# Building a Nanobody Interface on GlpE, One Edit at a Time

The target is the thiosulfate sulfurtransferase GlpE from Usitatibacter.

Target sequence, numbered sequentially from the first residue shown: MANAPVVREIPATELKAMFDRGETFELIDVRTRAERSIAEIHGSRLLDQGSYDALTQLDHDTPLVFTCHHGERSRQAAQHFAQLGFENVSNVSDGIDGWSLSVDPGVRRY

Starting nanobody, numbered in the same way: QVQLQESGGGLVQAGGSLRLSCKASGIISLILDRTWYRQAPGKERELVALIDDGHTTVTVDSVKGRFTISRDNVQNTVYLEMNNLKPEDTAVYYCNAETTFSLFEYWGQGTQVTVSS

Everything said here about structure or binding comes from a structure prediction model; none of it has been measured in a laboratory.

## p.Glu98Pro

The first mutant replaces Glu98, in the binder's CDR3. In the starting design, which is the first incumbent, this side chain lies against Thr32 and Arg33 of the target. It also hydrogen-bonds to the backbone of target residues Arg33 and Ala34 and forms a salt bridge with Arg33.

Introducing p.Glu98Pro into the binder is predicted to lower its affinity for the target. The incumbent stays as it was. The model does not settle on a reliable placement for this mutant, so no new contacts can be read. A likely reason is that proline's side chain has neither a charge to pair with Arg33 nor a group that can hydrogen-bond.

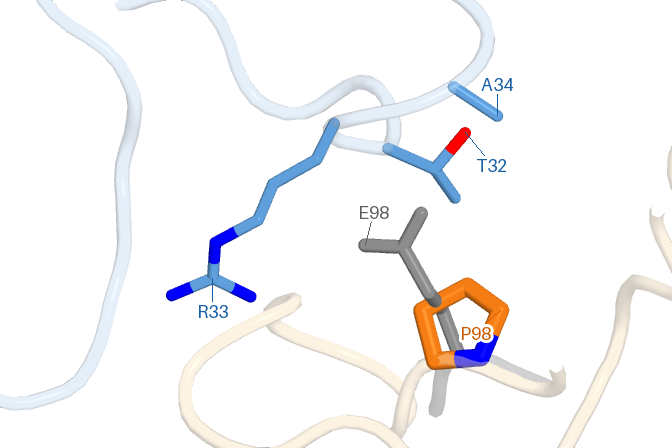
Close-up of p.Glu98Pro laid onto the earlier design's pose, with the old side chain in gray, the new one in orange, and target residues Thr32, Arg33 and Ala34 in blue. Throughout, dashed lines are the polar contacts of just the one model drawn; some don't hold up in repeat predictions, and the text doesn't count them.

## p.Ser102Asn

Ser102 is also in CDR3. Its side chain hydrogen-bonds to the backbone of the target's Arg31, its only listed contact. The edit exchanges this small hydroxyl for a longer amide.

With p.Ser102Asn, this binder is predicted to grip the target better, and the edit is carried forward. Asn102 keeps the bond to the backbone of Arg31 and adds one to the backbone of Leu47. Its own backbone hydrogen-bonds to Arg33, and its side chain rests against Asp48. Elsewhere, the binder's Phe101 gains Tyr52 and His80, and its Leu32 gains Thr32, while binder residues Leu47 and Leu103 lose Ala34 and Asp48. The likely advantage is the amide, which can both donate and accept hydrogen bonds and reaches further than serine's hydroxyl.

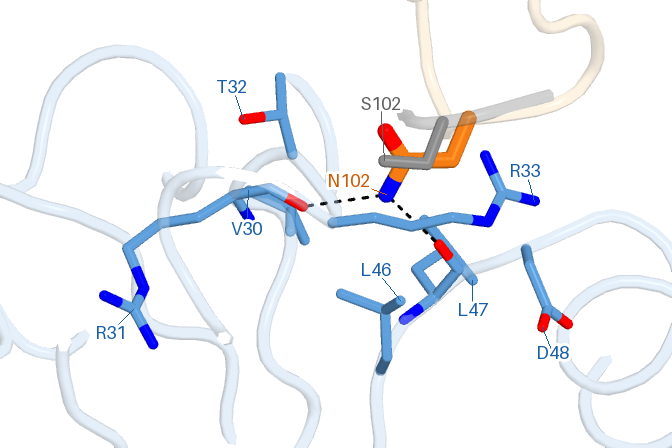
Close-up of p.Ser102Asn with target residues Val30, Arg31, Thr32, Arg33, Leu46, Leu47 and Asp48.

## p.Phe101Arg

Beside Asn102 sits Phe101, whose ring in the incumbent lies against four target residues: Leu47, Tyr52, Ala77 and His80. The edit puts a long, positively charged side chain in its place.

With p.Phe101Arg applied, binding to the target is presumably much reduced, and the edit is dropped. The model gives no trustworthy pose, so arginine's contacts remain unknown. The probable problem is a charged group replacing a greasy aromatic one among largely nonpolar and aromatic neighbors.

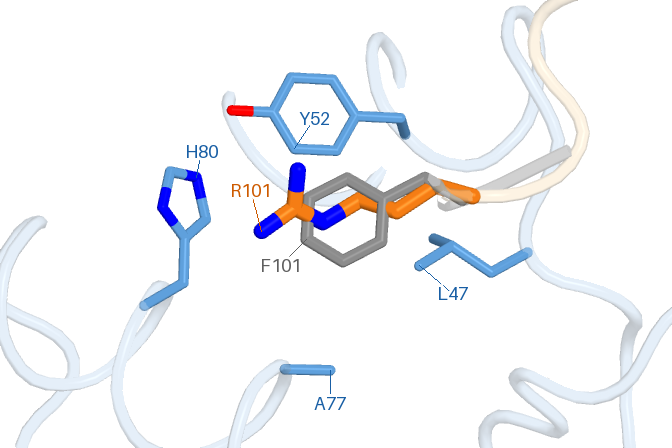
Close-up of p.Phe101Arg with target residues Leu47, Tyr52, Ala77 and His80.

## p.Asp33Ser

Asp33, in CDR1, hydrogen-bonds to the target's Thr32 and lies against it. It also sits close to Glu35 of the target, which carries the same negative charge. Serine is smaller and uncharged.

Introducing p.Asp33Ser into the binder is predicted to keep its affinity for the target about the same, so the incumbent is retained. Ser33 makes only a glancing contact with Thr32, and the hydrogen bond is gone. One reading is that this loss is offset by relief from the repulsion between Asp33 and Glu35.

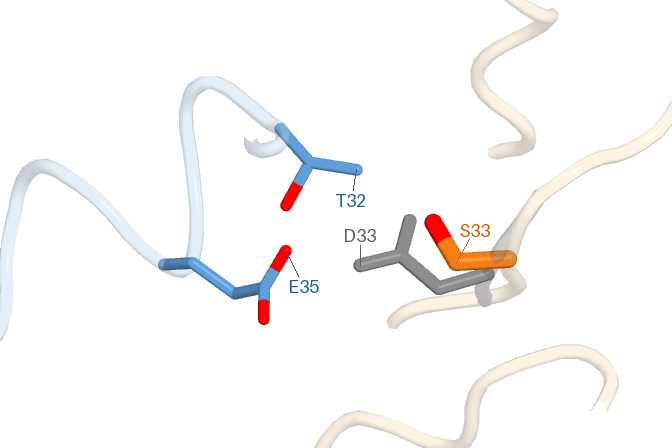
Close-up of p.Asp33Ser with target residues Thr32 and Glu35.

## p.Phe101Leu

This mutant returns to position 101, where the incumbent's phenylalanine touches Leu47, Tyr52, Ala77 and His80 of the target. Leucine is still nonpolar but smaller, and it has no ring.

With p.Phe101Leu, this binder is predicted to grip the target worse, and the edit is not kept. Leu101 still meets Leu47 and Ala77 but no longer reaches Tyr52 or His80. The binder's Leu103 picks up Tyr52, while its Leu32 loses Thr32. The likely cost is the aromatic surface that had faced the target's own aromatic residues.

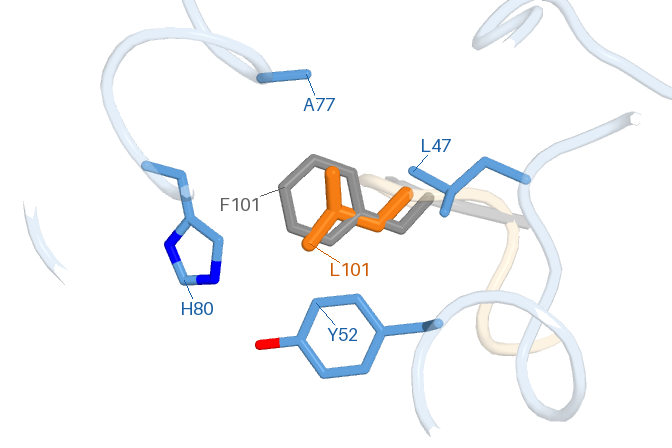
Close-up of p.Phe101Leu with target residues Leu47, Tyr52, Ala77 and His80.

## p.Thr35Phe

Thr35 lies in CDR1 and has one listed contact, with the small side chain of the target's Ala34. Phenylalanine is far bulkier and lacks the hydroxyl.

With p.Thr35Phe applied, binding to the target is presumably much reduced, and the incumbent stands. The model offers no dependable pose, so there are no new contacts to compare. Size is the simplest explanation: a large ring may not fit where a small side chain sat against alanine.

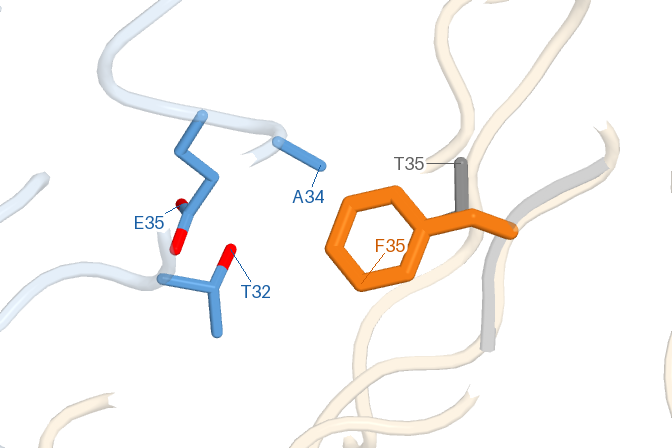
Close-up of p.Thr35Phe laid onto the earlier design's pose, with target residues Thr32, Ala34 and Glu35.

## p.Asn102Thr

Asn102 now belongs to the incumbent. Its side chain hydrogen-bonds to the backbone of the target's Arg31 and Leu47 and touches Asp48, while its own backbone bonds to Arg33. Threonine has a hydroxyl in place of the amide, and a branched shape.

Introducing p.Asn102Thr into the binder is predicted to lower its affinity for the target by a large margin, and the edit is rejected. Once more the model finds no reliable pose. Losing the amide probably matters, but the original serine lacked it too, so the size of the drop remains unexplained.

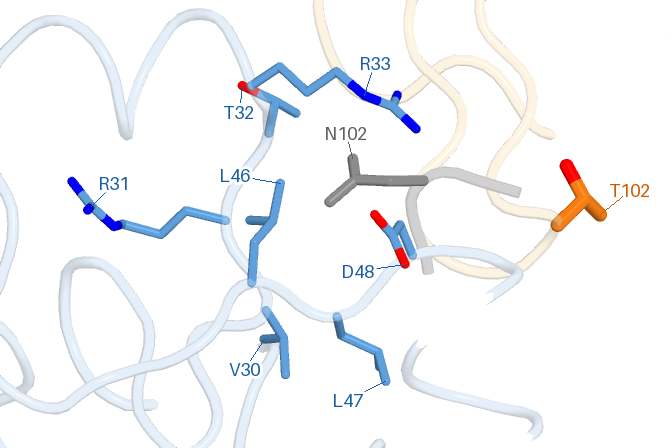
Close-up of p.Asn102Thr laid onto the earlier design's pose, with target residues Val30, Arg31, Thr32, Arg33, Leu46, Leu47 and Asp48.

## p.Glu98Tyr

In the incumbent, Glu98 touches Thr32 and Arg33 of the target, hydrogen-bonds to the backbone of Arg33 and pairs with that residue's charge. Tyrosine brings an aromatic ring and a hydroxyl but no negative charge.

With p.Glu98Tyr, this binder is predicted to grip the target worse, and the glutamate remains. Tyr98 keeps only the contact with Thr32. Among its neighbors, binder residues Leu47, Phe101 and Leu103 gain Ala34, Gln76 and Tyr52, while Leu32 and Thr35 lose Thr32 and Ala34, and Asp33 loses its hydrogen bond to Thr32. As with proline, the likely cost is the missing carboxylate, which supplied both charge and hydrogen bonding.

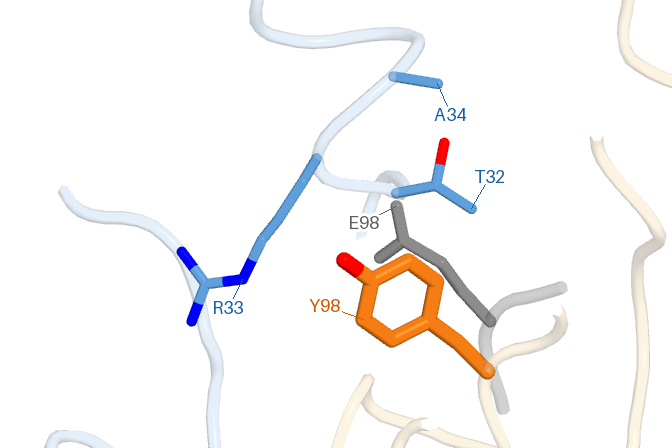
Close-up of p.Glu98Tyr with target residues Thr32, Arg33 and Ala34.

## p.Val58Tyr

Val58, in CDR2, lies against the target's Ile38 and Tyr110. The edit swaps a small nonpolar side chain for a large aromatic one.

With p.Val58Tyr applied, binding to the target is presumably enhanced, and Tyr58 joins the incumbent. It keeps Ile38 and Tyr110 and adds Arg108. The probable reason is size: a broader aromatic side chain covers more of the target while remaining compatible with the nonpolar and aromatic residues already there.

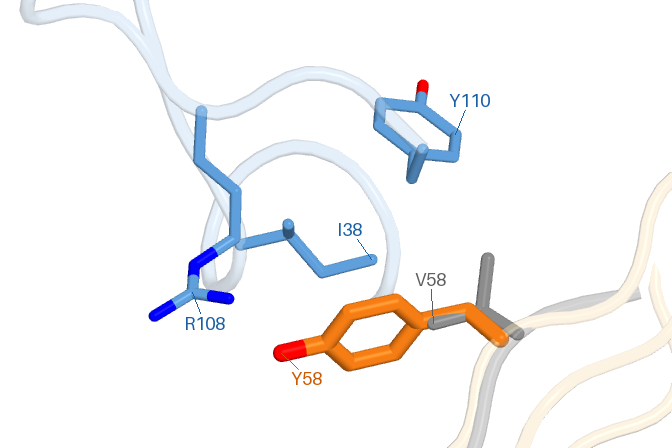
Close-up of p.Val58Tyr with target residues Ile38, Arg108 and Tyr110.

## p.Gly54Glu

Gly54 is another CDR2 residue, but it has no lasting contact with the target. Glutamate adds a longer side chain and a negative charge.

Introducing p.Gly54Glu into the binder is predicted to keep its affinity for the target about the same, and the incumbent is unchanged. Glu54 makes no lasting contact either, which probably explains the small effect.

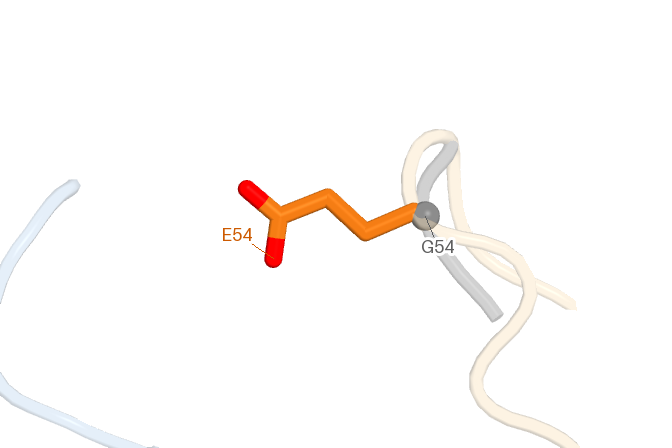
Close-up of p.Gly54Glu, with no target residue near enough to be drawn.

## p.Phe101Leu, with Tyr58 present

The same leucine edit is now made in the incumbent that carries Tyr58. Phe101 still contacts the target's Leu47, Tyr52, Ala77 and His80.

With p.Phe101Leu, this binder is again predicted to grip the target worse, and phenylalanine is retained. This time Leu101 holds on to Leu47 alone. The inference from the earlier leucine mutant still fits: a smaller side chain without a ring covers less of this patch.

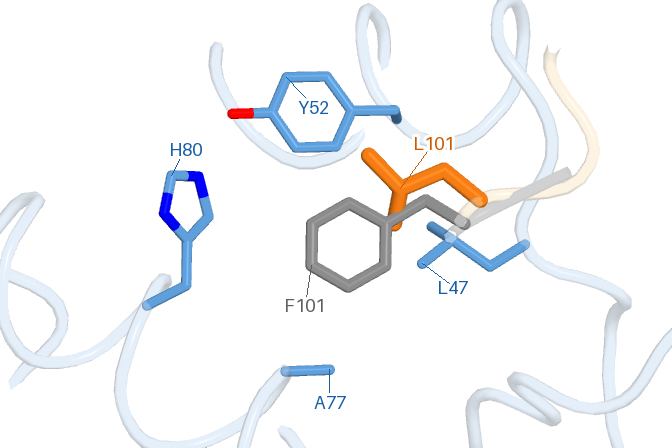
Close-up of p.Phe101Leu, made alongside Tyr58, with target residues Leu47, Tyr52, Ala77 and His80.

## p.Asn102His

In this incumbent, the side chain of Asn102 hydrogen-bonds to the backbone of the target's Arg31 and Leu47 and rests against Asp48. Histidine can also hydrogen-bond, but through a bulkier ring.

With p.Asn102His applied, binding to the target is presumably reduced, and asparagine stays. His102 bonds to the backbone of Val30 and Arg31 and lies against Val30, Arg31 and Thr32, giving up Leu47 and Asp48. Other contacts shift as well. The binder's Asp33 trades its hydrogen bond to Thr32 for a salt bridge with Arg73, Tyr58 gains a hydrogen bond to Arg108, and Leu103 gains Tyr52. Glu98 loses its bond to the backbone of Ala34, and Phe101 loses Tyr52. Histidine's larger ring probably cannot take asparagine's place without this rearrangement.

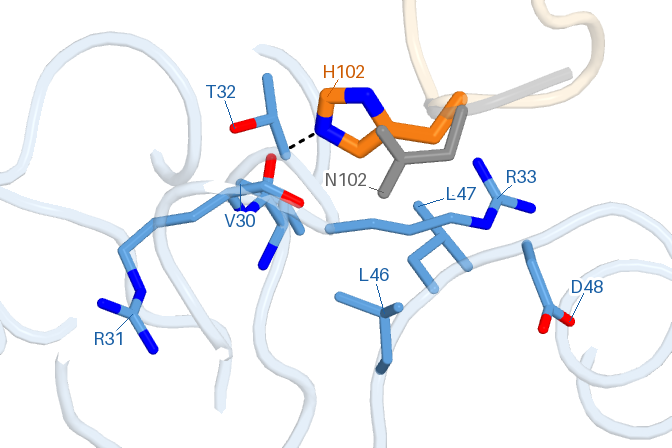
Close-up of p.Asn102His with target residues Val30, Arg31, Thr32, Arg33, Leu46, Leu47 and Asp48.

## p.Phe101Trp

Position 101 is edited once more. The incumbent's Phe101 touches Leu47, Tyr52, Ala77 and His80 of the target, and tryptophan offers a larger aromatic side chain.

Introducing p.Phe101Trp into the binder is predicted to raise its affinity for the target, and Trp101 is carried forward. It meets the same four residues. Next to it, Asn102 gains contact with Thr32 and Arg33 and a side-chain hydrogen bond to the backbone of Arg33. The likely benefit is more aromatic surface in a place where leucine offered too little.

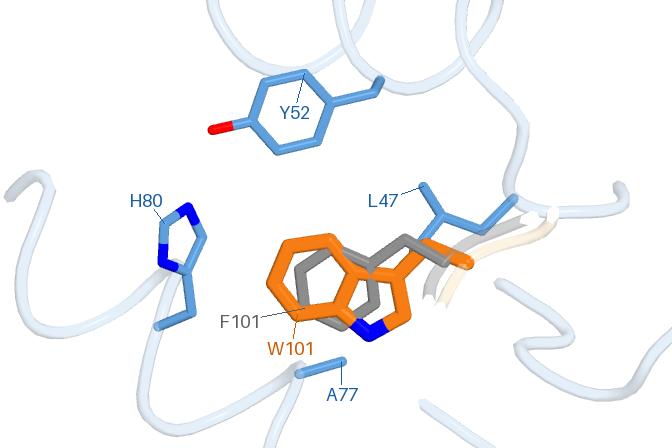
Close-up of p.Phe101Trp with target residues Leu47, Tyr52, Ala77 and His80.

## p.Leu50Arg

Leu50, in CDR2, lies against the target's Ala34 and Glu35. Arginine introduces a positive charge near that glutamate.

With p.Leu50Arg, this binder is predicted to grip the target about the same, and leucine is kept. Arg50 does form a salt bridge with Glu35, but it loses Ala34 and sits near the like charge of Arg73. The binder's Leu47 gains Ala34, whereas Glu98 loses its salt bridge with Arg33 and Asn102 its bond to that residue's backbone. The new attraction is probably cancelled by these losses and the nearby repulsion.

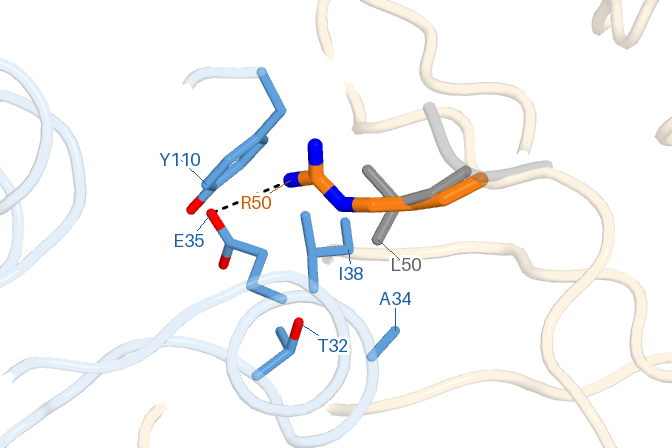
Close-up of p.Leu50Arg with target residues Thr32, Ala34, Glu35, Ile38 and Tyr110.

## p.Asp33Thr + p.Thr100Glu

This mutant carries two edits. Asp33 hydrogen-bonds to the target's Thr32, lies against it and sits near the like charge of Glu35. Thr100, in CDR3, has no lasting contact with the target. Threonine removes the charge at position 33, while glutamate adds one at position 100.

With p.Asp33Thr + p.Thr100Glu applied, binding to the target is presumably enhanced, and both edits enter the incumbent. Thr33 keeps the hydrogen bond and contact with Thr32 and now also touches Glu35; Glu100 only grazes Gln76. The binder's Leu47 gains Ala34 and its Asn102 gains Leu46, but Glu98 loses its salt bridge with Arg33. Removing the repulsion at Glu35 may help, yet the edits were never separated, so neither can claim the gain.

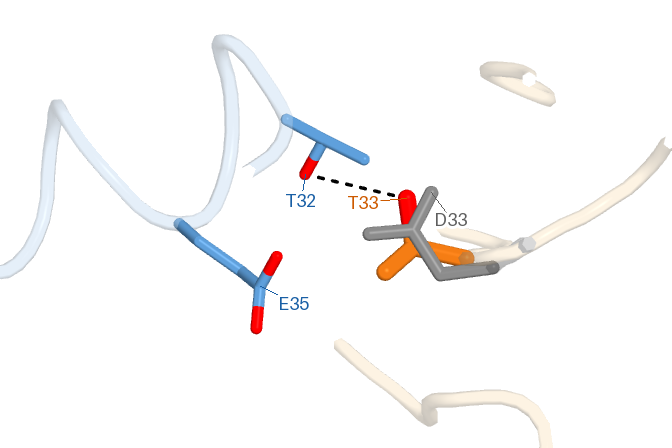
Close-up of p.Asp33Thr with target residues Thr32 and Glu35.

## p.Leu32Ala

Leu32, in CDR1, has only slight contact with the target's Thr32 and Arg73. Alanine trims the side chain to a single methyl group.

Introducing p.Leu32Ala into the binder is predicted to keep its affinity for the target about the same, and leucine stays. Ala32 makes the same slight contacts, so little was probably at stake here.

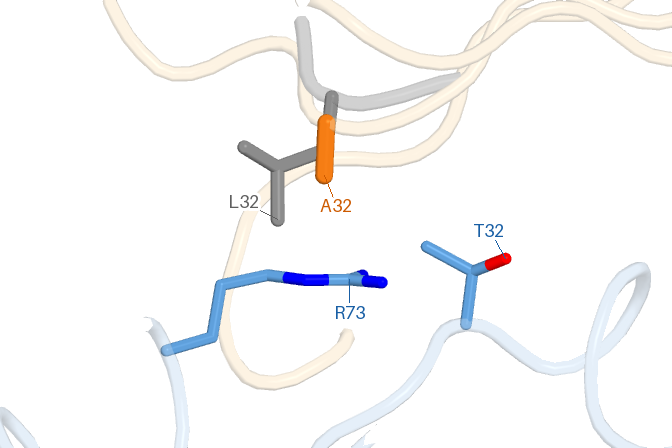
Close-up of p.Leu32Ala with target residues Thr32 and Arg73.

## The best design

The overall best is the incumbent carrying p.Asp33Thr + p.Val58Tyr + p.Thr100Glu + p.Phe101Trp + p.Ser102Asn. It is predicted to bind far better than the starting design, and the model is confident in its interface.

Final nanobody sequence: QVQLQESGGGLVQAGGSLRLSCKASGIISLILTRTWYRQAPGKERELVALIDDGHTTYTVDSVKGRFTISRDNVQNTVYLEMNNLKPEDTAVYYCNAETEWNLFEYWGQGTQVTVSS

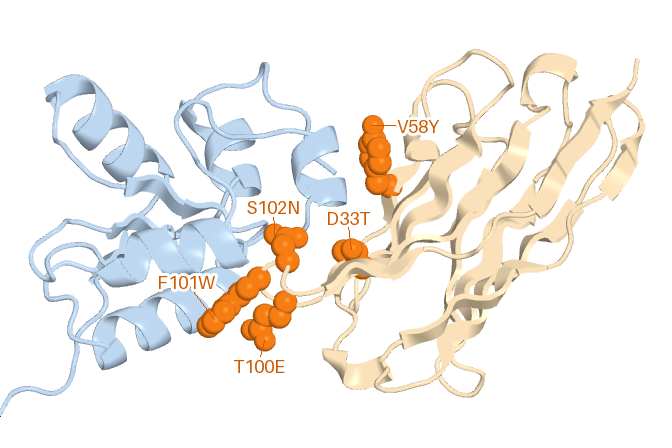
The whole final complex, with the target in pale blue, the binder in pale orange, and the side chains that differ from the start as orange spheres.

## What this target wants from a binder

The predictions favor a CDR3 that does most of the work. Position 101 wants a large aromatic side chain against the target's Leu47, Tyr52, Ala77 and His80: tryptophan does better than phenylalanine, leucine does worse, and arginine is the one to avoid. Position 102 wants asparagine, whose side chain bonds to the target's backbone around Arg31, Arg33 and Leu47; serine, histidine and threonine all fare worse. Position 98 favors glutamate over proline or tyrosine. Its hydrogen bonds to the target's backbone persist in the best design even though its salt bridge with Arg33 does not, so that salt bridge seems dispensable.

In CDR2, position 58 favors tyrosine, which spans Ile38, Arg108 and Tyr110. Position 50 accepts leucine or arginine about equally. In CDR1, position 35 appears to need a small side chain beside Ala34, and phenylalanine should be avoided. Position 33 does not need a negative charge near Glu35: serine is neutral there, and threonine appears in the best design, though its own contribution is unproven because it arrived together with Glu100. Positions 32 and 54 matter little in the single edits tried. Asp61 of the binder holds a salt bridge with Arg108 from start to finish; it was never varied, so keeping it is a sensible precaution rather than a tested rule.